Side chain changes in a minibinder against an Opitutae XRE family regulator

A phenylalanine on a target helix lay at the heart of this site, with side chains from two binder helices gathered around it. The target was an XRE family transcriptional regulator from Opitutae, possibly just one domain of it, and the binder was a 91-residue minibinder. All structures and binding effects described here were computed, and none was measured.

Target sequence: MKTQNLIPLDPPGTILLQEFIEPMGLTQKACAAGSGIPYVRFNELIHGKRRISGEYALRLGYFFQMEPQFWINLQADYDLRKASRVQGNLKNKIHPASELIAV

Starting binder: SIMQKLIILWARANLKYIKLQILVIKQIEDPKELKRKKDDFAVFATDQLDAIKRAAKDVAENEPIDEDQDKEIQKLIKEIFDAIEENKALQ

Here is the predicted structure of the unmutated complex.
């Protein structure tokens, strides 16, 4: 049996919904209005259809009164983990720069 | 208070994220990559813990606090610290 990553690959919006919005008893509409993120785009963040940009990280950080870096880090890790799963064996296709220089 | 509740939610989200990252880092096979990832993450996680502590201190200095919520915050601070120490111990 392959022991490859069985760790959940959820977009940052899952944490936004499950750890902030739902426990506060808020609606996505209210959070979108409060953060100044248009509702459609806010919904896209929740469902992983839109990345958390630097601007959105600031807006979420100010709205939830937390360090914006939290959202940036979640997004960066998600992006890398998603790419790794989709582009399996990419390492086998890429020759490191050292192979070009050492000759 | 509402501010204490926000701190609790932020701390819980951090703890959840830290535990997930420990699992991800444990799966790294290259020792050099593992060390780099755990060291970078330790900086982030420590900065987050320090920010949570400052937020809790600011609330306690500027408004009446709920004692049960303060106990929960202190518990979460300890749990985050312990998780950071677990990350540092990865090989």
């Amino acid at each position: 049996m392959k022991t490859q990553n069985l760790i959940p690959l959820d977009p940052p919006g899952t944490i936004l919904l499950q750890e902030f919005i739902e426990p506060m008893g808020l609606t996505q509409k209210a959070c979108a209005a409060g953060s100044g993120i248009p509702y459609v785009r806010f919904n896209e963040l929740i469902h992983g259809k839109r990345r958390i940009s630097g601007e959105y990280a600031l807006r979420l950080g100010y709205f939830f009164q937390m360090e914006p870096q939290f959202w940036i880090n979640l997004q960066a890790d998600y992006d890398l983990r998603k790419a790794s799963r989709v582009q399996g064996n990419l390492k086998n296709k890429i020759h490191p720069a050292s192979e070009l220089i050492a000759v | 208070s509402i501010m204490q509740k926000l701190i609790i939610l932020w701390a819980r989200a951090n703890l959840k994220y830290i535990k997930l990252q420990i699992l991800v880092i444990k799966q790294i096979e290259d020792p050099k990559e593992l060390k780099r990832k755990k060291d970078d993450f330790a900086v982030f996680a420590t900065d987050q813990l320090d920010a949570i502590k400052r937020a809790a201190k600011d609330v306690a200095e500027n408004e009446p606090i709920d004692e049960d919520q303060d106990k929960e915050i202190q518990k979460l601070i300890k749990e985050i610290f312990d998780a950071i120490e677990e990350n540092k111990a990865l090989q």

The binder's first helix ran from target Met24 and Gln65, past that phenylalanine, Phe70, to target Asp77 and Ile7. Its second helix added contacts around target Glu67 and Phe70. Each variant made one binder mutation in the baseline, the best design up to that point, and was compared with it.

Trp10 to Tyr, in the first helix, was expected to weaken binding. The tryptophan had rested against target Met66 and Glu67, whereas the tyrosine touched Met66 and Phe70. Binder Ala13 also came away from target Phe70, and binder Ala51 from target Glu67. The smaller ring seemed to settle differently and disturb its neighbours.

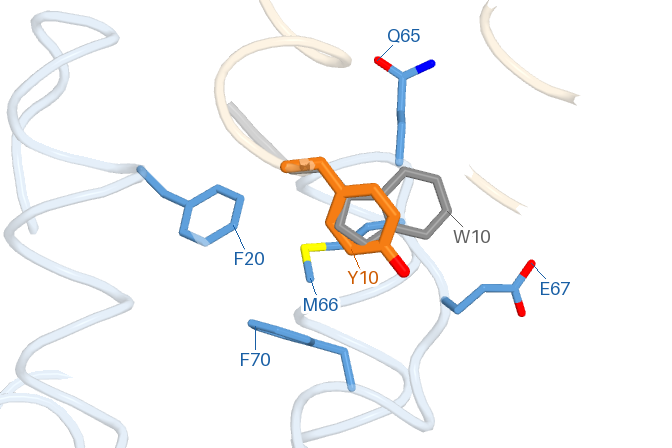
Trp10 to Tyr near target Met66, Glu67 and Phe70, with the old side chain gray, the new one orange and target residues blue. Each close-up shows one of several predicted models, with close polar atoms joined by dashes; a bond that most other predictions lack is treated as absent in the text.

Incorporating Ala55 to Lys, in the second helix, reduced predicted affinity. The alanine had made no consistent contact, and the lysine only grazed target Gln65. Meanwhile binder Ala13 lost target Phe70 and binder Val24 lost target Arg81. The longer side chain gained little, though why those other contacts gave way was unclear.

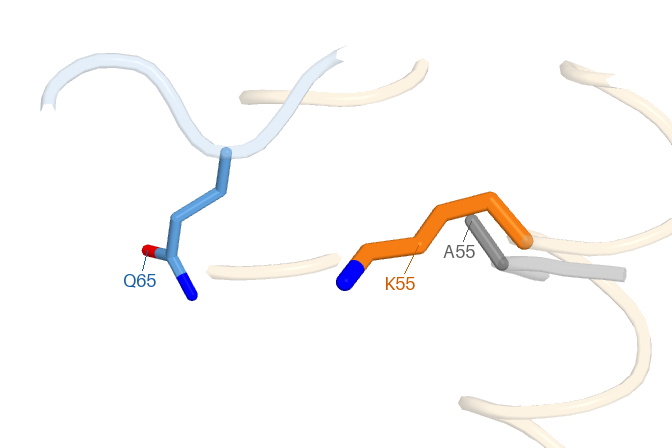
Ala55 to Lys beside target Gln65.

In brief, the prediction for Trp10 to Leu was much worse. Where tryptophan had covered target Met66 and Glu67, the leucine variant could not be placed on the target with confidence. A short branched side chain probably could not replace the broad, flat face of the indole ring.

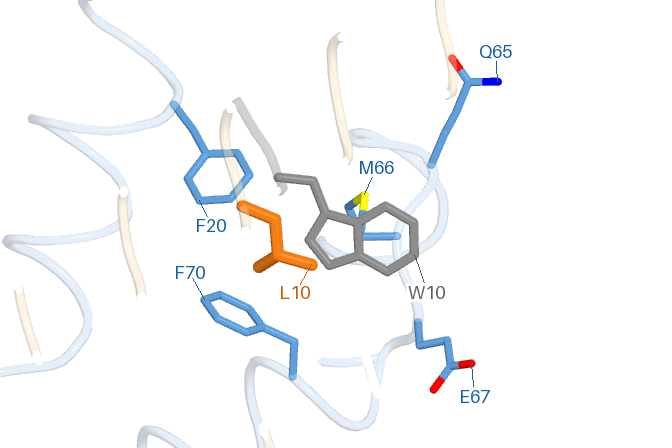
Trp10 to Leu among target Phe20, Met66, Glu67 and Phe70.

With Met3 to Arg present, the binder's modelled hold on the target tightened greatly. Near the start of the first helix, methionine had lain against target Gln65, which the arginine merely brushed. The gains came nearby, as binder Lys5 met target Met24 and binder Leu6 reached target Phe64. A charged side chain may have suited this edge better and let the helix end settle, but its own contacts did not explain the effect. This variant became the baseline.

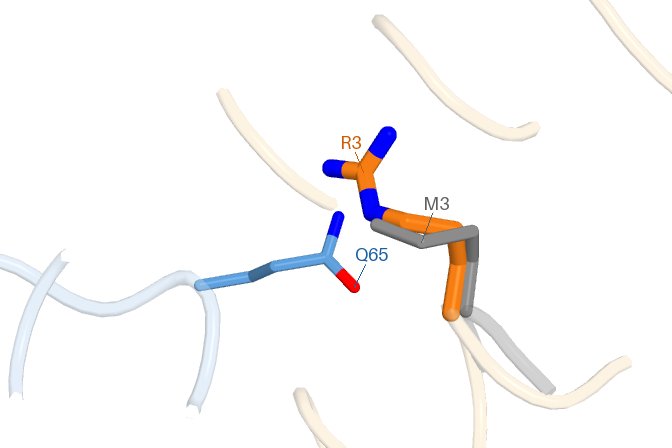
Met3 to Arg beside target Gln65.

According to the model, Trp10 to Tyr, now alongside Arg3, likely diminished binding. The tyrosine again traded packing on target Glu67 for Phe70, this time also hydrogen bonding to the Glu67 backbone. Binder Lys5 lost target Met24, binder Gln48 lost target Phe70, and the salt bridge from binder Arg54 to target Glu67 broke. The added hydrogen bond apparently could not make up for the larger ring.

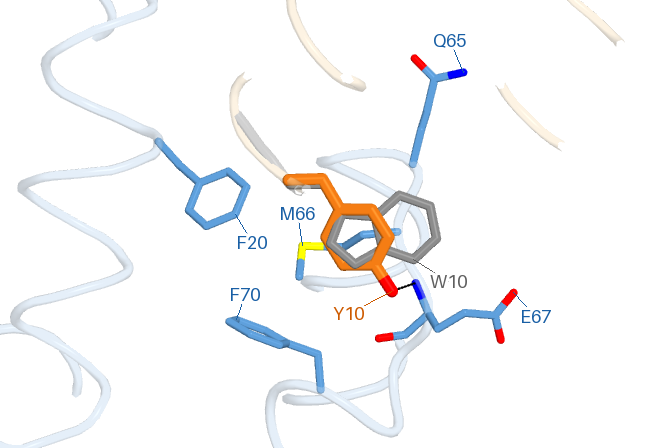
Trp10 to Tyr in the Arg3 binder, near target Met66, Glu67 and Phe70.

Leu6 to Ala was expected to weaken binding sharply. This first-helix leucine had spanned target Met24, Phe64 and Gln65, and alanine reached only Gln65. Binder Lys5 lost both target Met24 and its hydrogen bond to the backbone of target Pro23, while binder Tyr17 left target Phe70. Shortening the side chain probably left a hydrophobic patch unfilled.

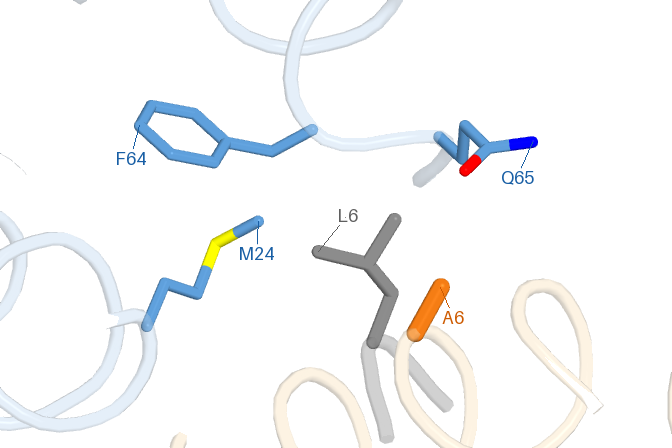
Leu6 to Ala against target Met24, Phe64 and Gln65.

Incorporating Leu9 to Phe, one turn further along, lowered computed affinity. Leucine had touched target Phe20, Pro23 and Met24, but the ring kept only Pro23 and Met24. Binder Lys5 lost its grip on that same pair, and binder Leu6 lost target Phe64. New contacts from binder Ala13 to target Glu19 and binder Lys16 to target Gln18 suggested that the rigid ring had shifted the helix.

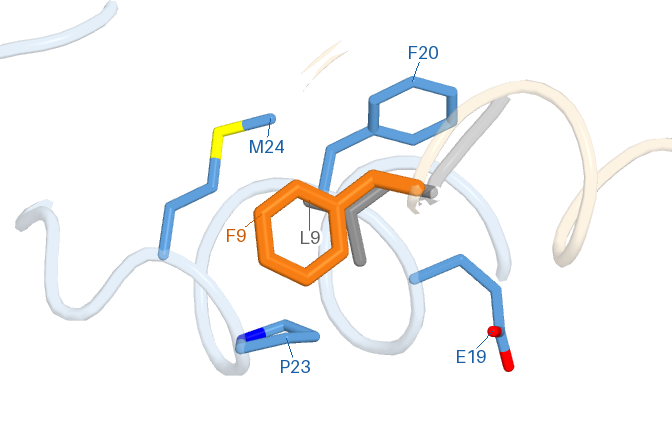
Leu9 to Phe near target Phe20, Pro23 and Met24.

Summed up in a word, the prediction for Arg3 to Phe was worse. Both side chains only skimmed target Gln65, but with phenylalanine, binder Lys5 no longer rested on target Met24. Arginine had now outperformed both methionine and phenylalanine, consistent with an exposed position where a hydrophobic group had little to bury against.

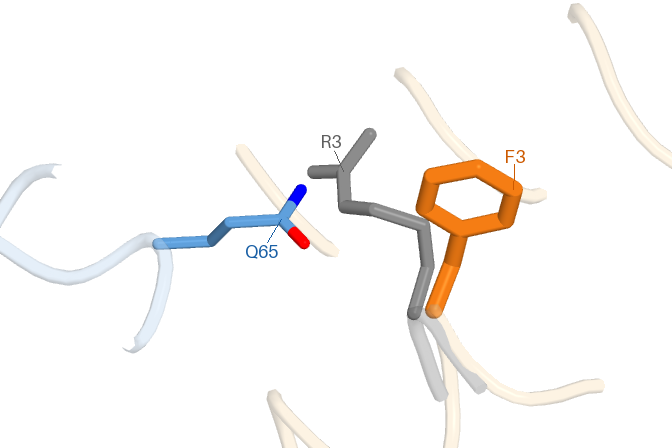
Arg3 to Phe beside target Gln65.

With Ala13 to Val in place, the predicted hold loosened drastically. The alanine, midway along the first helix, had nestled against target Phe20 and Phe70. With valine, no reliable binding arrangement emerged. The space by those rings was probably too tight for a side chain that branches so near the backbone.

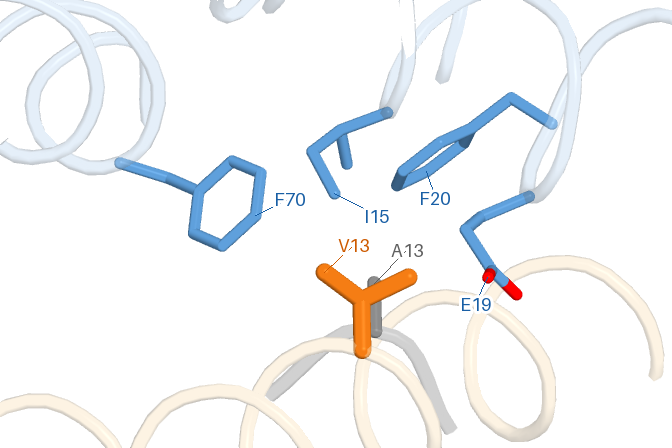
Ala13 to Val near target Glu19, Phe20 and Phe70.

From the model's output, Ala13 to Tyr likely diminished binding severely. The fit of alanine against target Phe20 and Phe70 again gave way to an uncertain complex. Aromatic rings often pack well together, but there seemed to be no room here for another.

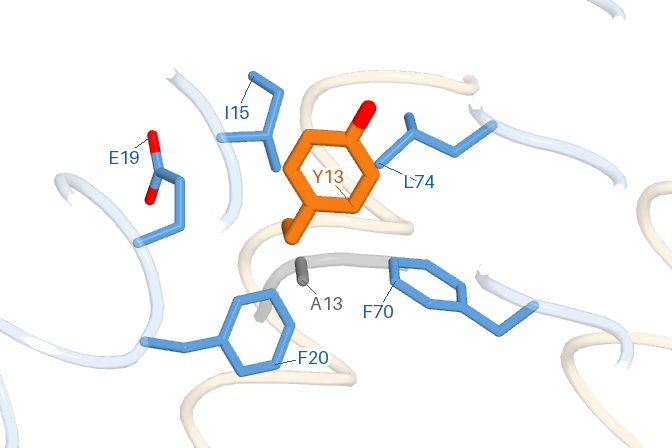
Ala13 to Tyr among target Ile15, Phe20, Phe70 and Leu74.

Asn14 to Gln was expected to leave binding about as it was. Both amides lay against target Phe70, so the extra methylene appeared to be tolerated. Binder Tyr17 lost target Phe70 and a hydrogen bond to target Asn73, and binder Arg54 lost its salt bridge to target Glu67, without a clear net cost. The baseline kept Asn14.

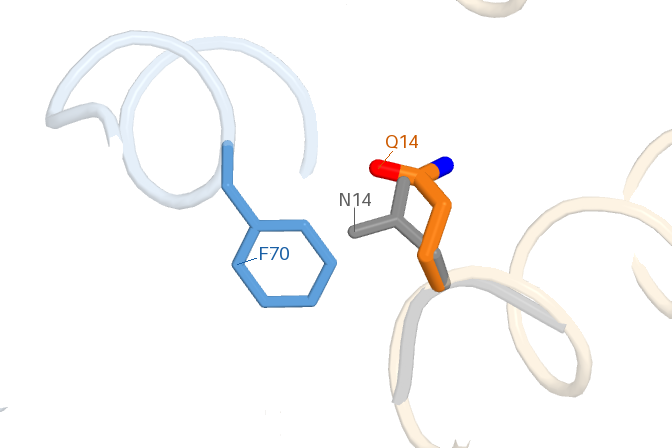
Asn14 to Gln beside target Phe70.

Incorporating Leu6 to Met cut predicted affinity steeply. Methionine retained target Met24 and Phe64 but missed Gln65. Binder Lys5 again let go of target Pro23 and Met24, and binder Tyr17 lost a hydrogen bond to target Asn73, although binder Ala13 gained target Glu19. Taken with the alanine result, this suggested that leucine's branched shape mattered as well as its hydrophobicity.

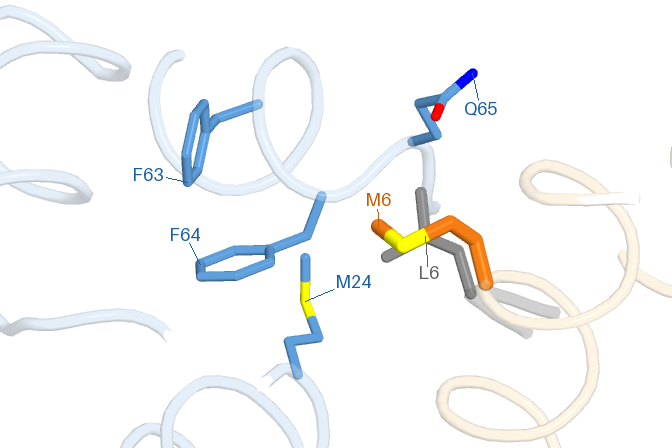
Leu6 to Met near target Met24, Phe63, Phe64 and Gln65.

In a word, the computed outcome of Gln21 to Lys was better. In the baseline, this first-helix glutamine made only glancing contact with target Asp77. Lysine lay against the aspartate and formed a salt bridge with it, and that pairing of opposite charges was the likely source of the gain. Binder Gln27 also reached target Thr3, while binder Arg54 lost its bridge to target Glu67. The new baseline carried Arg3 and Lys21.

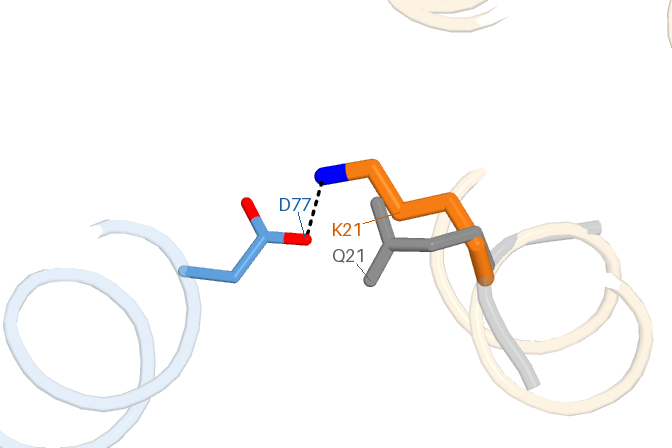
Gln21 to Lys beside target Asp77.

Once Ala13 to Met was present, the modelled hold loosened greatly. In place of alanine's contacts with target Phe20 and Phe70, there was no dependable placement of the binder. Even a flexible, unbranched side chain seemed too large for the gap.

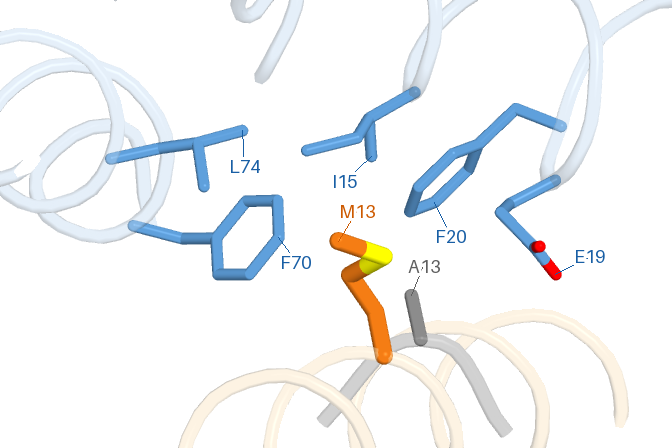
Ala13 to Met among target Ile15, Phe20, Phe70 and Leu74.

Going by the model, Ala13 to Gly likely diminished binding by a wide margin. Glycine lost target Phe20 and scarcely reached Phe70, while binder Lys16 exchanged packing on target Ile15 for a hydrogen bond to target Gln18. Smaller was therefore no remedy. The alanine methyl probably filled a real hollow, and glycine also tends to destabilise helices.

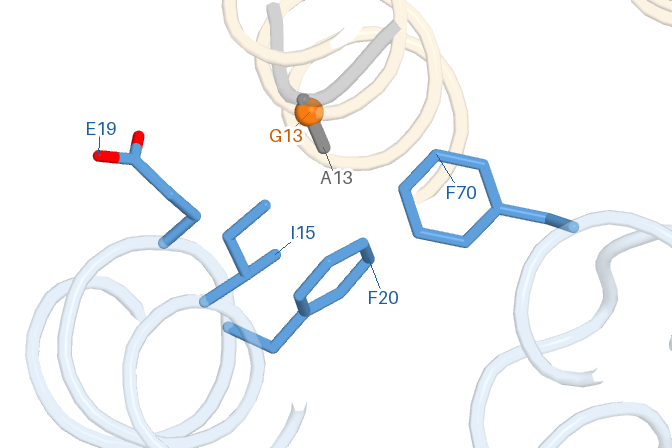
Ala13 to Gly near target Ile15, Phe20 and Phe70.

Ala13 to Ser was expected to weaken binding greatly. Serine kept target Phe20 and Phe70 and added a hydrogen bond to target Glu19. However, binder Lys16 lost target Ile15, and binder Tyr17 lost its hydrogen bonds to target Asn73. Fitting a hydroxyl into a snug, largely nonpolar spot may have cost more than the new bond returned.

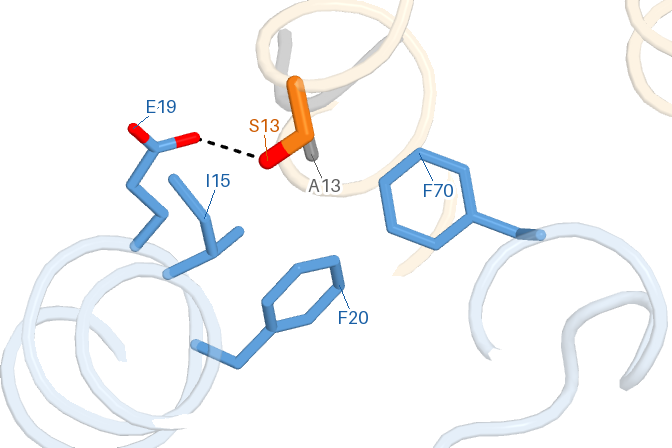
Ala13 to Ser near target Glu19, Phe20 and Phe70.

Incorporating Gln48 to Gly reduced modelled affinity. The glutamine had reached from the second helix to target Phe70, and glycine made no lasting contact. Binder Arg54 regained its salt bridge to target Glu67, but binder Lys16 lost packing on target Glu19 and binder Tyr17 its bonds to target Asn73. Uncovering part of Phe70 and making the helix more flexible could both have contributed.

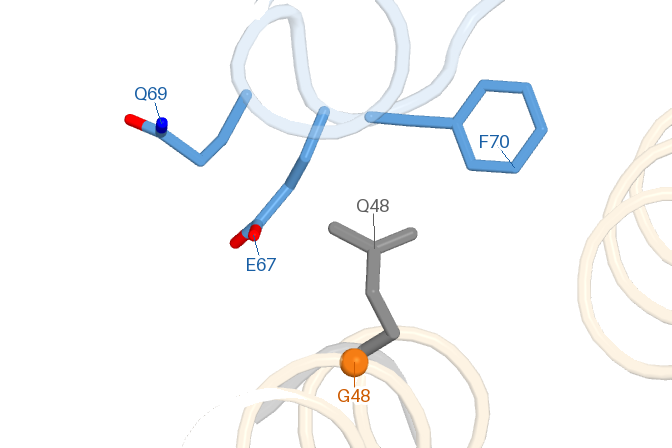
Gln48 to Gly near target Glu67, Gln69 and Phe70.

Put in a word, Leu23 to Met was predicted to be neutral. Late in the first helix, either side chain rested on Ile7 in a target loop, and no other contacts changed. This peripheral spot seemed less particular about shape than binder position 6. The baseline kept Leu23.

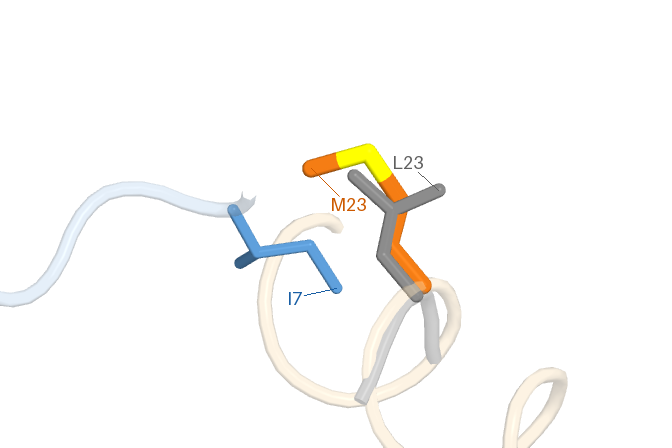
Leu23 to Met beside target Ile7.

With Tyr17 to Trp present, the computed hold loosened. The tyrosine, in the first helix, had packed against target Phe70, Leu74 and Asp77 and hydrogen bonded to Asn73 and Asp77. Tryptophan touched only Asn73 and Leu74 and made none of those bonds. Binder Trp10 gained target Phe70, but binder Phe44 lost target Gln69, Phe70 and Asn73. The bulkier ring, lacking a hydroxyl, may have pushed the second helix away.

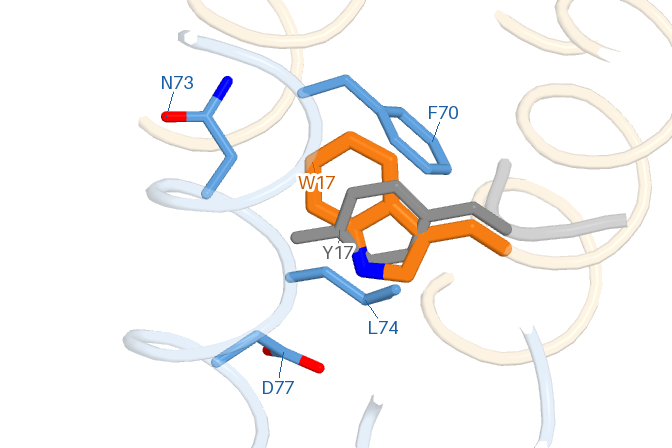
Tyr17 to Trp among target Phe70, Asn73, Leu74 and Asp77.

The best design overall carried Met3 to Arg and Gln21 to Lys. Its predicted binding was far better than that of the starting binder, and its interface was modelled with confidence.

Final binder: SIRQKLIILWARANLKYIKLKILVIKQIEDPKELKRKKDDFAVFATDQLDAIKRAAKDVAENEPIDEDQDKEIQKLIKEIFDAIEENKALQ

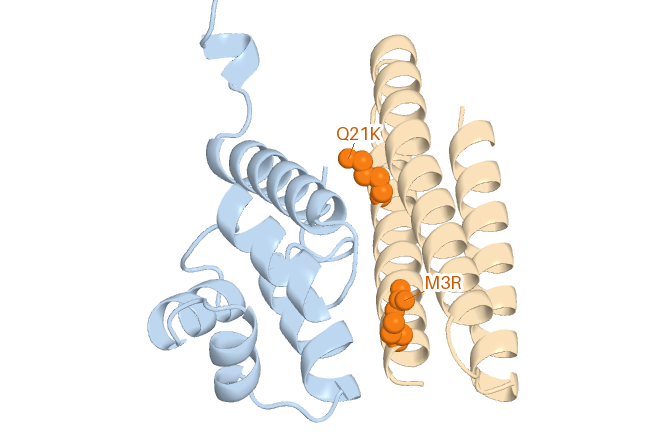
The final complex, with the target pale blue, the binder pale orange and the side chains that differ from the start as orange spheres.

For this target, the predictions favored a closely fitted first helix. Binder position 13 needed alanine against target Phe20 and Phe70, with larger, smaller and polar replacements all faring far worse. Leucines suited positions 6 and 9 around target Met24, tryptophan suited position 10 over target Met66 and Glu67, and tyrosine at 17 combined packing with hydrogen bonds to target Asn73 and Asp77. From the second helix, Phe44 and Gln48 helped cover target Phe70.

Positive charge was favored at binder position 21, opposite target Asp77, and arginine at position 3 despite its scant direct contact. Positions 14 and 23 tolerated conservative changes. The predictions argued against resizing the closely packed side chains, placing glycine at 13 or 48, adding lysine at 55, and gaining a hydrogen bond at the expense of the surrounding fit.